User: The target is a bacterial DUF35 domain-containing protein: MTTERDYDKLLTVALDKAMPYDWSIGLHGSMFFQEIRENQRFVGIRCPKCNKVYVPPRRVCGPCYTEMDELVPLSDTGILRAFSTVNYPFIDPNTGGQRPVPYTYGYIQMDGADNIFSHIINETDVSKIEVGMRLKAVFKPKEEMQGHITDIIHFDIIS
The starting design is a 72-residue minibinder: ERITFKVNPEVDEDGNLYAYLAKKVDGEIVDEQRTLLEEDFDESEWEEYSLELFVFQNEDGEKAAKVFLIRH

Backbone model:
């Protein structure tokens, strides 16, 4: 049985280099992972003052300093607003040394949300990536989900 | 019109590590630059480093990029 303390521990172990530090703590974080597990969808939360929708849900709208409680069902798609491709320096292939595996970290605006969600993009060839591309989340099988940001394996480019 | 970027590490004869960065429009290079990342770069520690290419849209609406040297 996962208690709120155990759940908070799991959520803070996420890819903290690649993930926002504070997004997954508490009851609002558990709602996010519950929606992913049950419906393979994102859920955001709307500020009653400015009407901005944040993903993942959080308790307070920072600019308005207002508690939020209206959950907003979203989809599993978004748009790429920025990205980082990280490559290890190449070693001489004639020596047979192992090549580092590159990865791409995306700054994604989920459809229906007003903030940025960050995660891994399933493409590392910089020539194939362009700001403005459409993305779709890829989830772990339900039986493998842990209530953790890695339940989202990566985002695929879909257009 | 597709706007993409190319980045390569380059080490010169003096041991200086540069990032070569090219901006491409429809596959054609329209701008390029070299940025010094590290002096006296120890190539034997090459695998302890990586390059990060960050691509974004600036406030003028233009696609742009920055390069960073990352240590593991």
């Amino acid at each position: 049985m996962t208690t709120e303390r155990d759940y908070d521990k799991l959520l803070t172990v996420a890819l903290d280099k690649a993930m926002p530090y504070d997004w997954s703590i508490g009851l609002h974080g558990s709602m996010f992972f519950q929606e992913i597990r049950e419906n393979q969808r994102f859920v955001g939360i709307r500020c009653p003052k400015c009407n901005k929708v944040y993903v993942p849900p959080r308790r307070v709208c920072g600019p308005c300093y207002t508690e939020m409680d209206e959950l907003v069902p979203l989809s599993d798609t978004g748009i790429l607003r920025a990205f980082s491709t990280v490559n290890y320096p190449f070693i001489d292939p004639n020596t047979g040394g192992q090549r580092p595996v590159p990865y791409t970290y995306g700054y994604i605006q989920m459809d229906g949300a007003d903030n940025i969600f960050s995660h891994i993009i399933n493409e590392t060839d910089v020539s194939k990536i362009e700001v403005g591309m459409r993305l779709k989340a890829v989830f772990k099988p339900k039986e493998e989900m842990q209530g953790h940001i890695t339940d989202i394996i990566h985002f695929d480019i879909i257009s | 019109e597709r706007i993409t970027f190319k980045v390569n590490p380059e080490v010169d004869e003096d041991g200086n590590l540069y990032a070569y960065l090219a901006k491409k429009v429809d596959g054609e290079i329209v701008d390029e630059q070299r940025t010094l990342l590290e002096e006296d770069f120890d190539e034997s520690e090459w695998e302890e480093y990586s390059l990060e290419l960050f691509v974004f849209q600036n406030e003028d609406g233009e696609k742009a990029a920055k390069v960073f040297l990352i240590r593991h």
Where do they meet?

Advisor: All structures and binding effects here are computed, not measured, and may be mistaken. The site includes a target strand, R81 to N87, the largely hydrophobic loop after it, Y88 to I91, and a patch from V126 to V131. Binder strand 4 pairs with the target strand, with L51, L53 and V55 making backbone hydrogen bonds to target N87, T85 and F83. Binder W46 rests against the loop, while I3, T4 and K63 reach the patch.

User: What does I3V+T4S+E47P do?

Advisor: The predicted effect is strongly negative. In strand 1, the I3 backbone hydrogen-bonds to target E130 and T4 lies against target S127, while E47 in helix 1 grazes target Y88. The variant cannot be placed reliably, so no single substitution can be blamed. The starting design remains the current lead.

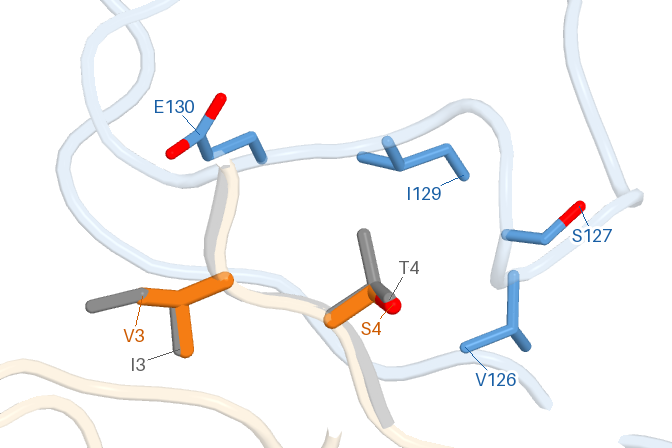
T4S and I3V are overlaid on the earlier pose, with old side chains gray, new ones orange, and target V126, S127, I129 and E130 blue. Each close-up shows one of several predicted models, with close polar atoms joined by dashes; the discussion ignores those that don't recur across predictions.

User: What about L53A+H72K?

Advisor: The modelled interface deteriorates sharply, and the pair is dropped. Binder L53 pairs with target T85 and contacts target V126, and the terminal H72 leans on target Y88. Alanine can still make backbone bonds, so lost side-chain packing is a plausible cause, but there is no dependable pose to check.

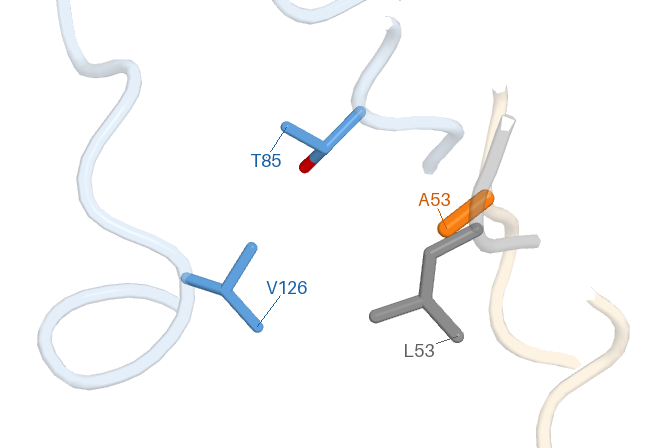
L53A is overlaid on the earlier pose beside target T85 and V126.

User: And I3V+Y49E+S50A?

Advisor: This is superior by the score and becomes the current lead. V3 keeps the backbone bond to target E130. In strand 4, E49 skims target Y88 and P89 as tyrosine does, and A50 retains the contact with Y88. The binder shifts, bringing its F68 against target Y7. Alanine may suit an aromatic neighbour better than polar serine, though this step does not isolate it.

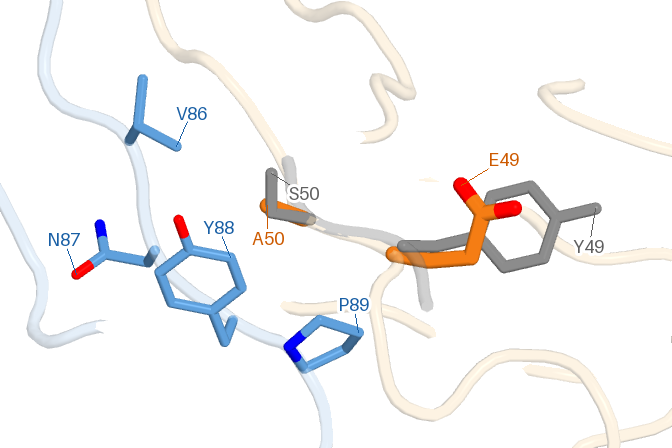
S50A and Y49E appear with target V86, N87, Y88 and P89, the old binder overlaid on the new pose.

User: How does E1K+F5Y fare?

Advisor: It is far inferior by the score and is set aside. Binder E1, at the chain's start, and F5, in strand 1, only brush target E130 and V126, respectively. The variant has no trustworthy placement, and such light contacts do not explain the loss.

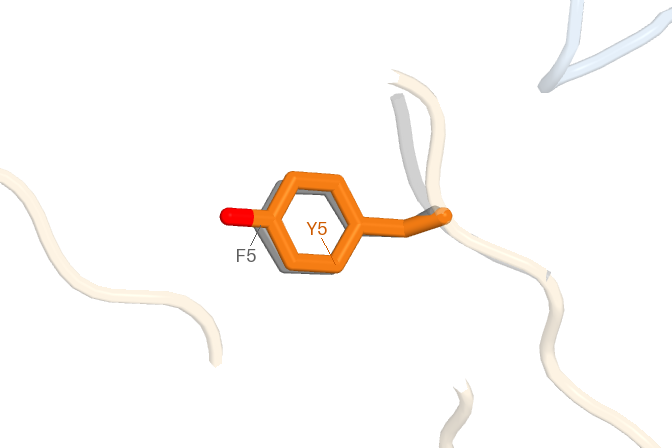
F5Y is overlaid on the earlier pose, with no target residue close enough to draw.

User: What happens with P9Q+F56Y?

Advisor: The predicted effect is very negative, so the current lead stands. P9 in strand 1 sits against target P89, and F56 in strand 4 lightly touches target R81, A82 and V131. Both substitutions add polarity, and glutamine also removes proline's rigidity. Either might matter, but the new arrangement is too uncertain to tell.

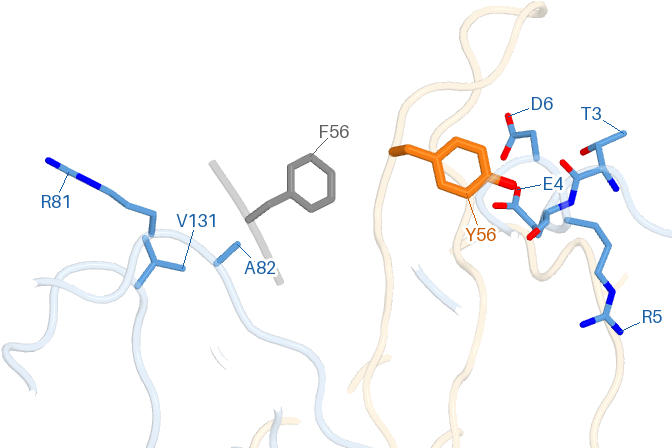
F56Y is overlaid on the earlier pose among target residues including R81, A82 and V131.

User: What about E47P alone?

Advisor: The modelled interface improves, and the substitution is kept. Beforehand, binder E47 touches and hydrogen-bonds to target T95, whereas P47 just grazes target F90. The pose moves, and binder W46 and F68 lose their packing with target F90 and Y7. The contacts do not explain the gain, though proline may favor a useful local backbone shape or remove an awkward charge.

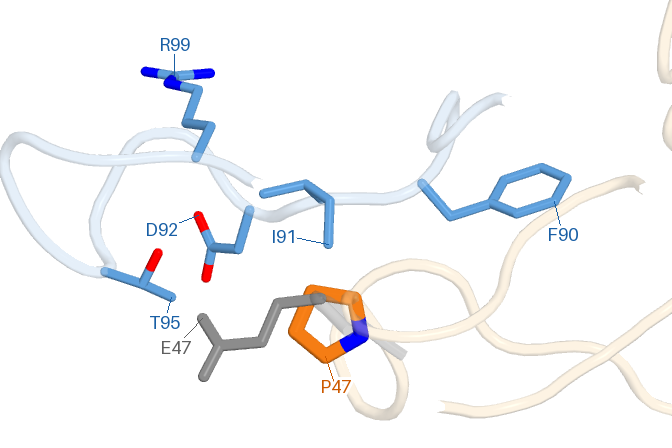
E47P is shown with target F90, I91, D92, T95 and R99.

User: And D12E+E49Y?

Advisor: The predicted effect is positive, and both carry forward. Position 12 in strand 1 has no stable target contact with either residue. Position 49 lies against target F90 before and after, and binder W46 regains its contact there. The restored tyrosine is plausibly a better partner for that ring than charged glutamate, but D12E may contribute too.

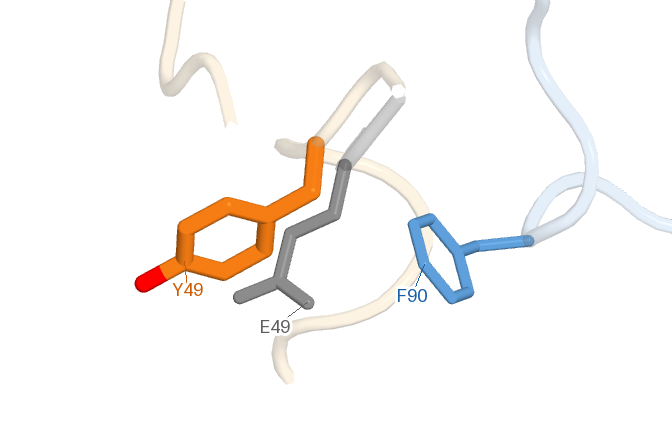
E49Y is shown beside target F90.

User: What does A50G do?

Advisor: The modelled interface deteriorates greatly, so alanine stays. Binder A50 rests on target Y88, while glycine holds no lasting contact. The binder shifts, and its L17, Y49 and L69 all lose their packing with target F90. The missing methyl group probably matters twice, as a contact and because glycine's flexibility can loosen a strand.

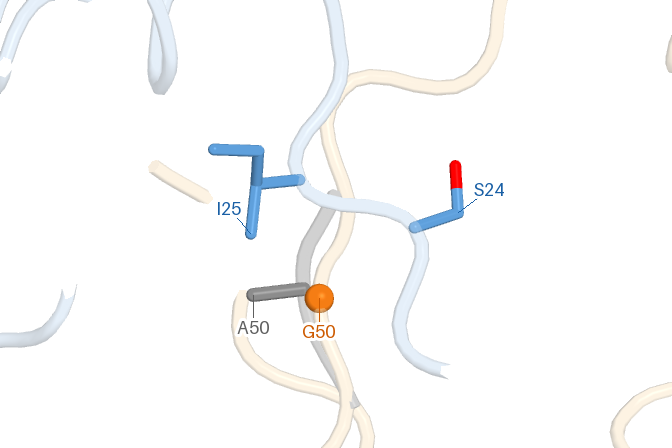
A50G appears with target S24 and I25, the old binder overlaid on the new pose.

User: How about E52Q?

Advisor: It is inferior by the score and is not kept. In the middle of binder strand 4, both residues hydrogen-bond to target S84 and pack against target S84 and V86. Since shape and contacts are so similar, the negative charge may be what helps, although no contact demonstrates this.

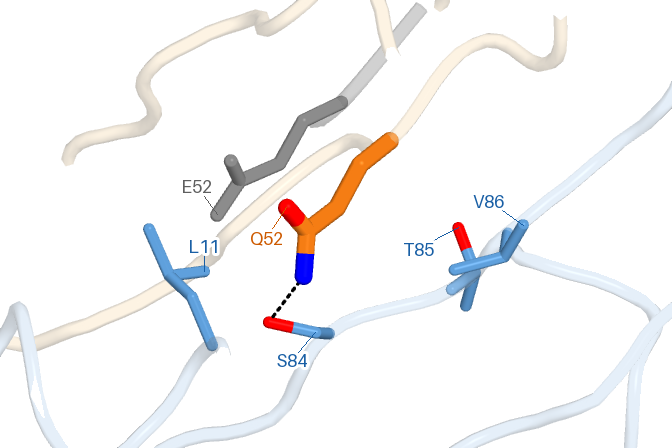
E52Q is shown with target L11, S84, T85 and V86.

User: And its neighbour, L51F?

Advisor: The predicted effect is negative, so leucine remains. Phenylalanine preserves the backbone bond to target N87 and the contact with target P89, but binder L17, Y49 and L69 come away from target F90. The bulkier ring may disturb how these side chains fit around the target loop.

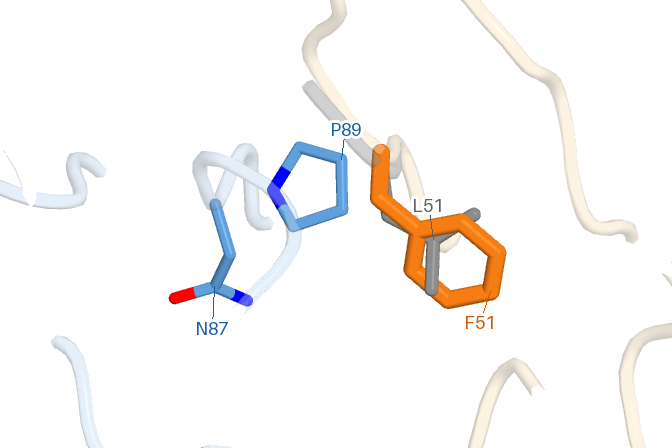
L51F appears with target N87 and P89, the old binder overlaid on the new pose.

User: What comes of P9L+E52M?

Advisor: The result is much inferior by the score and is discarded. In the current lead, P9 nestles against target P89 and F90, and E52 engages target S84 and V86. No reliable complex emerges for the variant. Methionine cannot reproduce glutamate's hydrogen bond, and leucine lacks proline's compact ring, so either could be responsible.

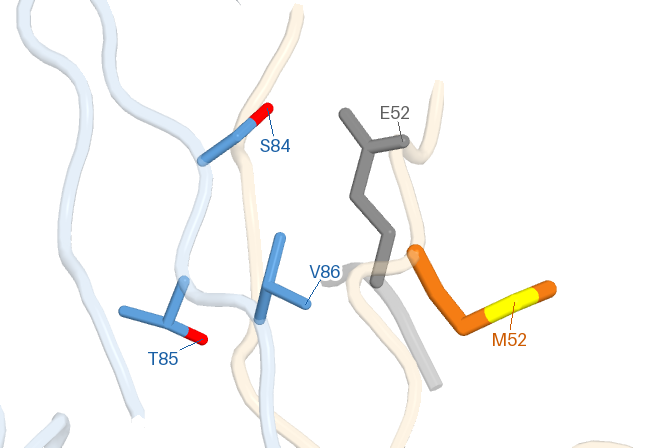
E52M is overlaid on the earlier pose beside target S84, T85 and V86.

User: What about V3I+F56P?

Advisor: The predicted effect is heavily negative, and neither is adopted. Binder V3 bonds to target E130 through its backbone, as isoleucine does in the starting design, and F56 only skims the target. The variant's placement is unresolved. Proline lacks a backbone NH and could distort strand 4 next to V55, which makes it the likelier cause, though unproven.

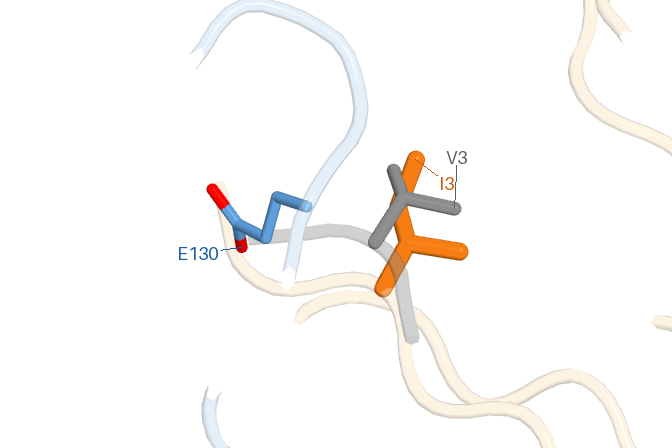
V3I is overlaid on the earlier pose next to target E130.

User: And A50S+I70S?

Advisor: The modelled interface deteriorates markedly, leaving the current lead in place. S50 still meets target Y88, but position 70 in strand 5 gives up its faint contacts with target K17 and V86, and binder Y49 loses target F90. Polar serines may weaken hydrophobic packing here, but this step cannot separate their effects.

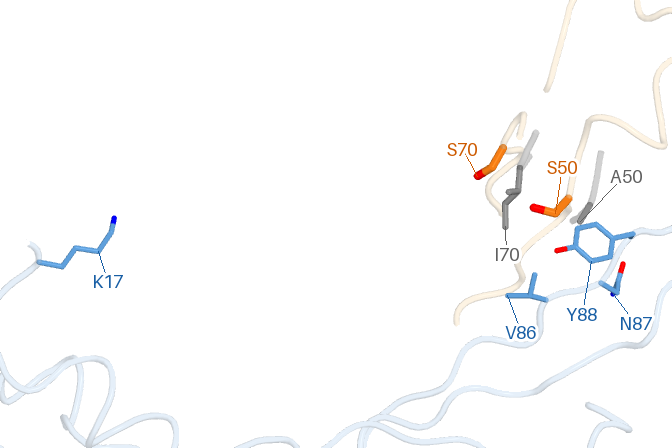
A50S and I70S are shown with target K17, V86, N87 and Y88.

User: How does K6E+D40N fare?

Advisor: It is superior by the score and takes over as the current lead. Neither position 6 in strand 1 nor position 40 in a loop touches the target consistently, before or after, and binder W46 loses its packing with target F90. The contacts leave the gain unexplained. An effect on the binder's own fold or charge distribution is possible.

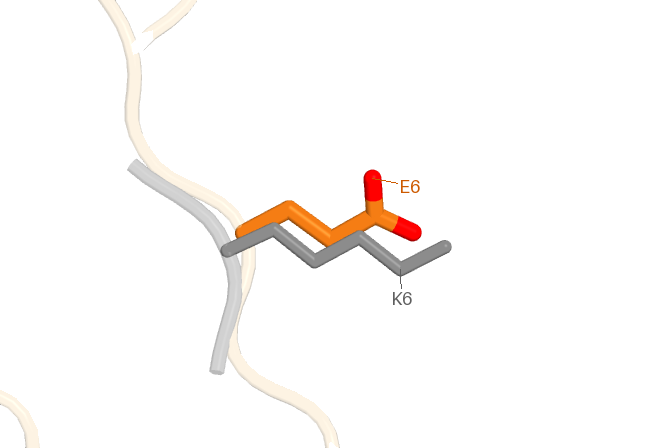
K6E is shown with no target residue near enough to draw.

User: What does V55I do?

Advisor: The predicted effect is negative, so valine is retained. Both residues pair with the backbone of target F83 and pack against that residue, and binder W46 regains target F90. No lost contact accounts for the decline, but the extra carbon may fit less comfortably at this end of strand 4.

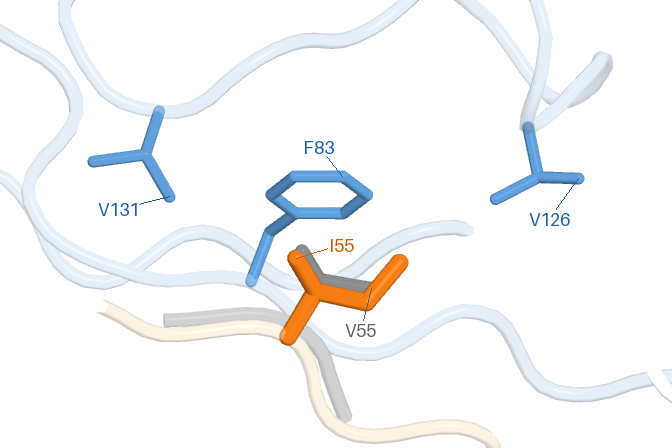
V55I appears with target F83, V126 and V131, the old binder overlaid on the new pose.

User: And E12D+P47E+A50S?

Advisor: The modelled interface deteriorates severely, and these reversions are rejected. Position 12 still has no stable target contact. Binder P47 brushes target F90 and I91, whereas E47 comes near target D92, where like charges may repel. Position 50 leaves target Y88 and only grazes target V86. In the shifted pose, binder P9 and L51 lose target P89, and binder H72 loses target Y88. New contacts, from binder W46 and L51 to target F90 and from binder F54 to target S84, apparently do not compensate.

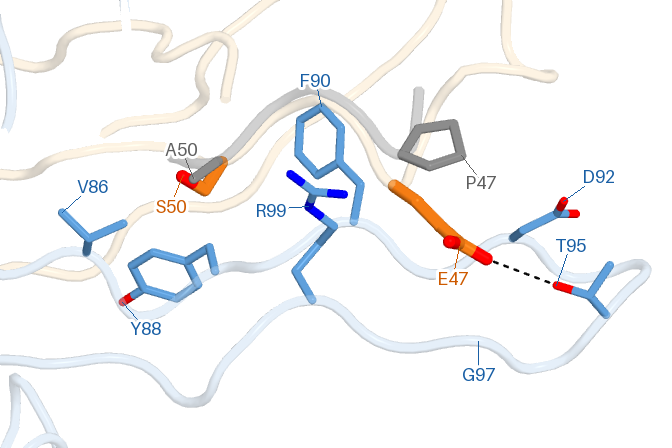
A50S and P47E appear with target residues including V86, Y88, F90 and D92, the old binder overlaid on the new pose.

User: Which design is best overall?

Advisor: The one carrying I3V+K6E+D12E+D40N+E47P+S50A, with position 49 back at tyrosine. It is far superior to the start by the score, and its interface is predicted with confidence.
Its sequence is: ERVTFEVNPEVEEDGNLYAYLAKKVDGEIVDEQRTLLEENFDESEWPEYALELFVFQNEDGEKAAKVFLIRH

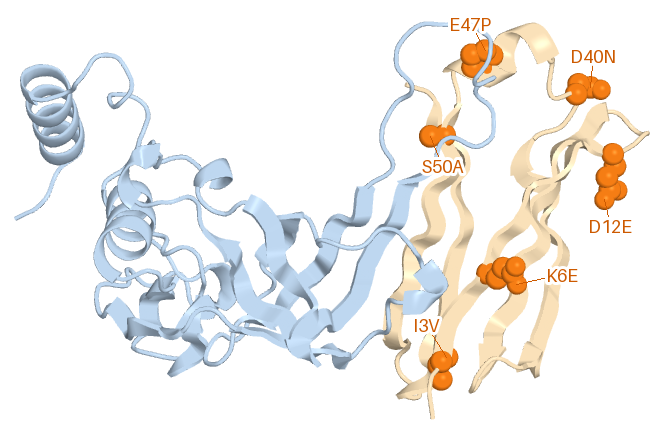
The whole final complex shows the target in pale blue and the binder in pale orange, with side chains that differ from the start as orange spheres.

User: What does this target want from a binder?

Advisor: The predictions favor a strand that pairs with target F83, T85 and N87 through binder V55, L53 and L51. Moderate aliphatic side chains suit these positions, since enlarging 51 or 55 is unfavorable even with the backbone bonds intact. Between them, glutamate is preferred to glutamine at 52, facing target S84, and aromatic F54 covers target A82, F83 and Y107.

At the target loop, they favor hydrophobic packing. Binder A50 and H72 meet target Y88, while binder P9, L17, F41, Y49 and L69 surround target F90, and proline is preferred to glutamate at nearby 47. Binder R2, V3, T4 and K63 hold target S127, E130 and V131, though no step isolates their side chains.

The predictions argue against glycine at 50 and, less certainly because the substitutions come in groups, against serine at 50 or 70, replacing P9, trimming L53 or putting proline into the pairing strand.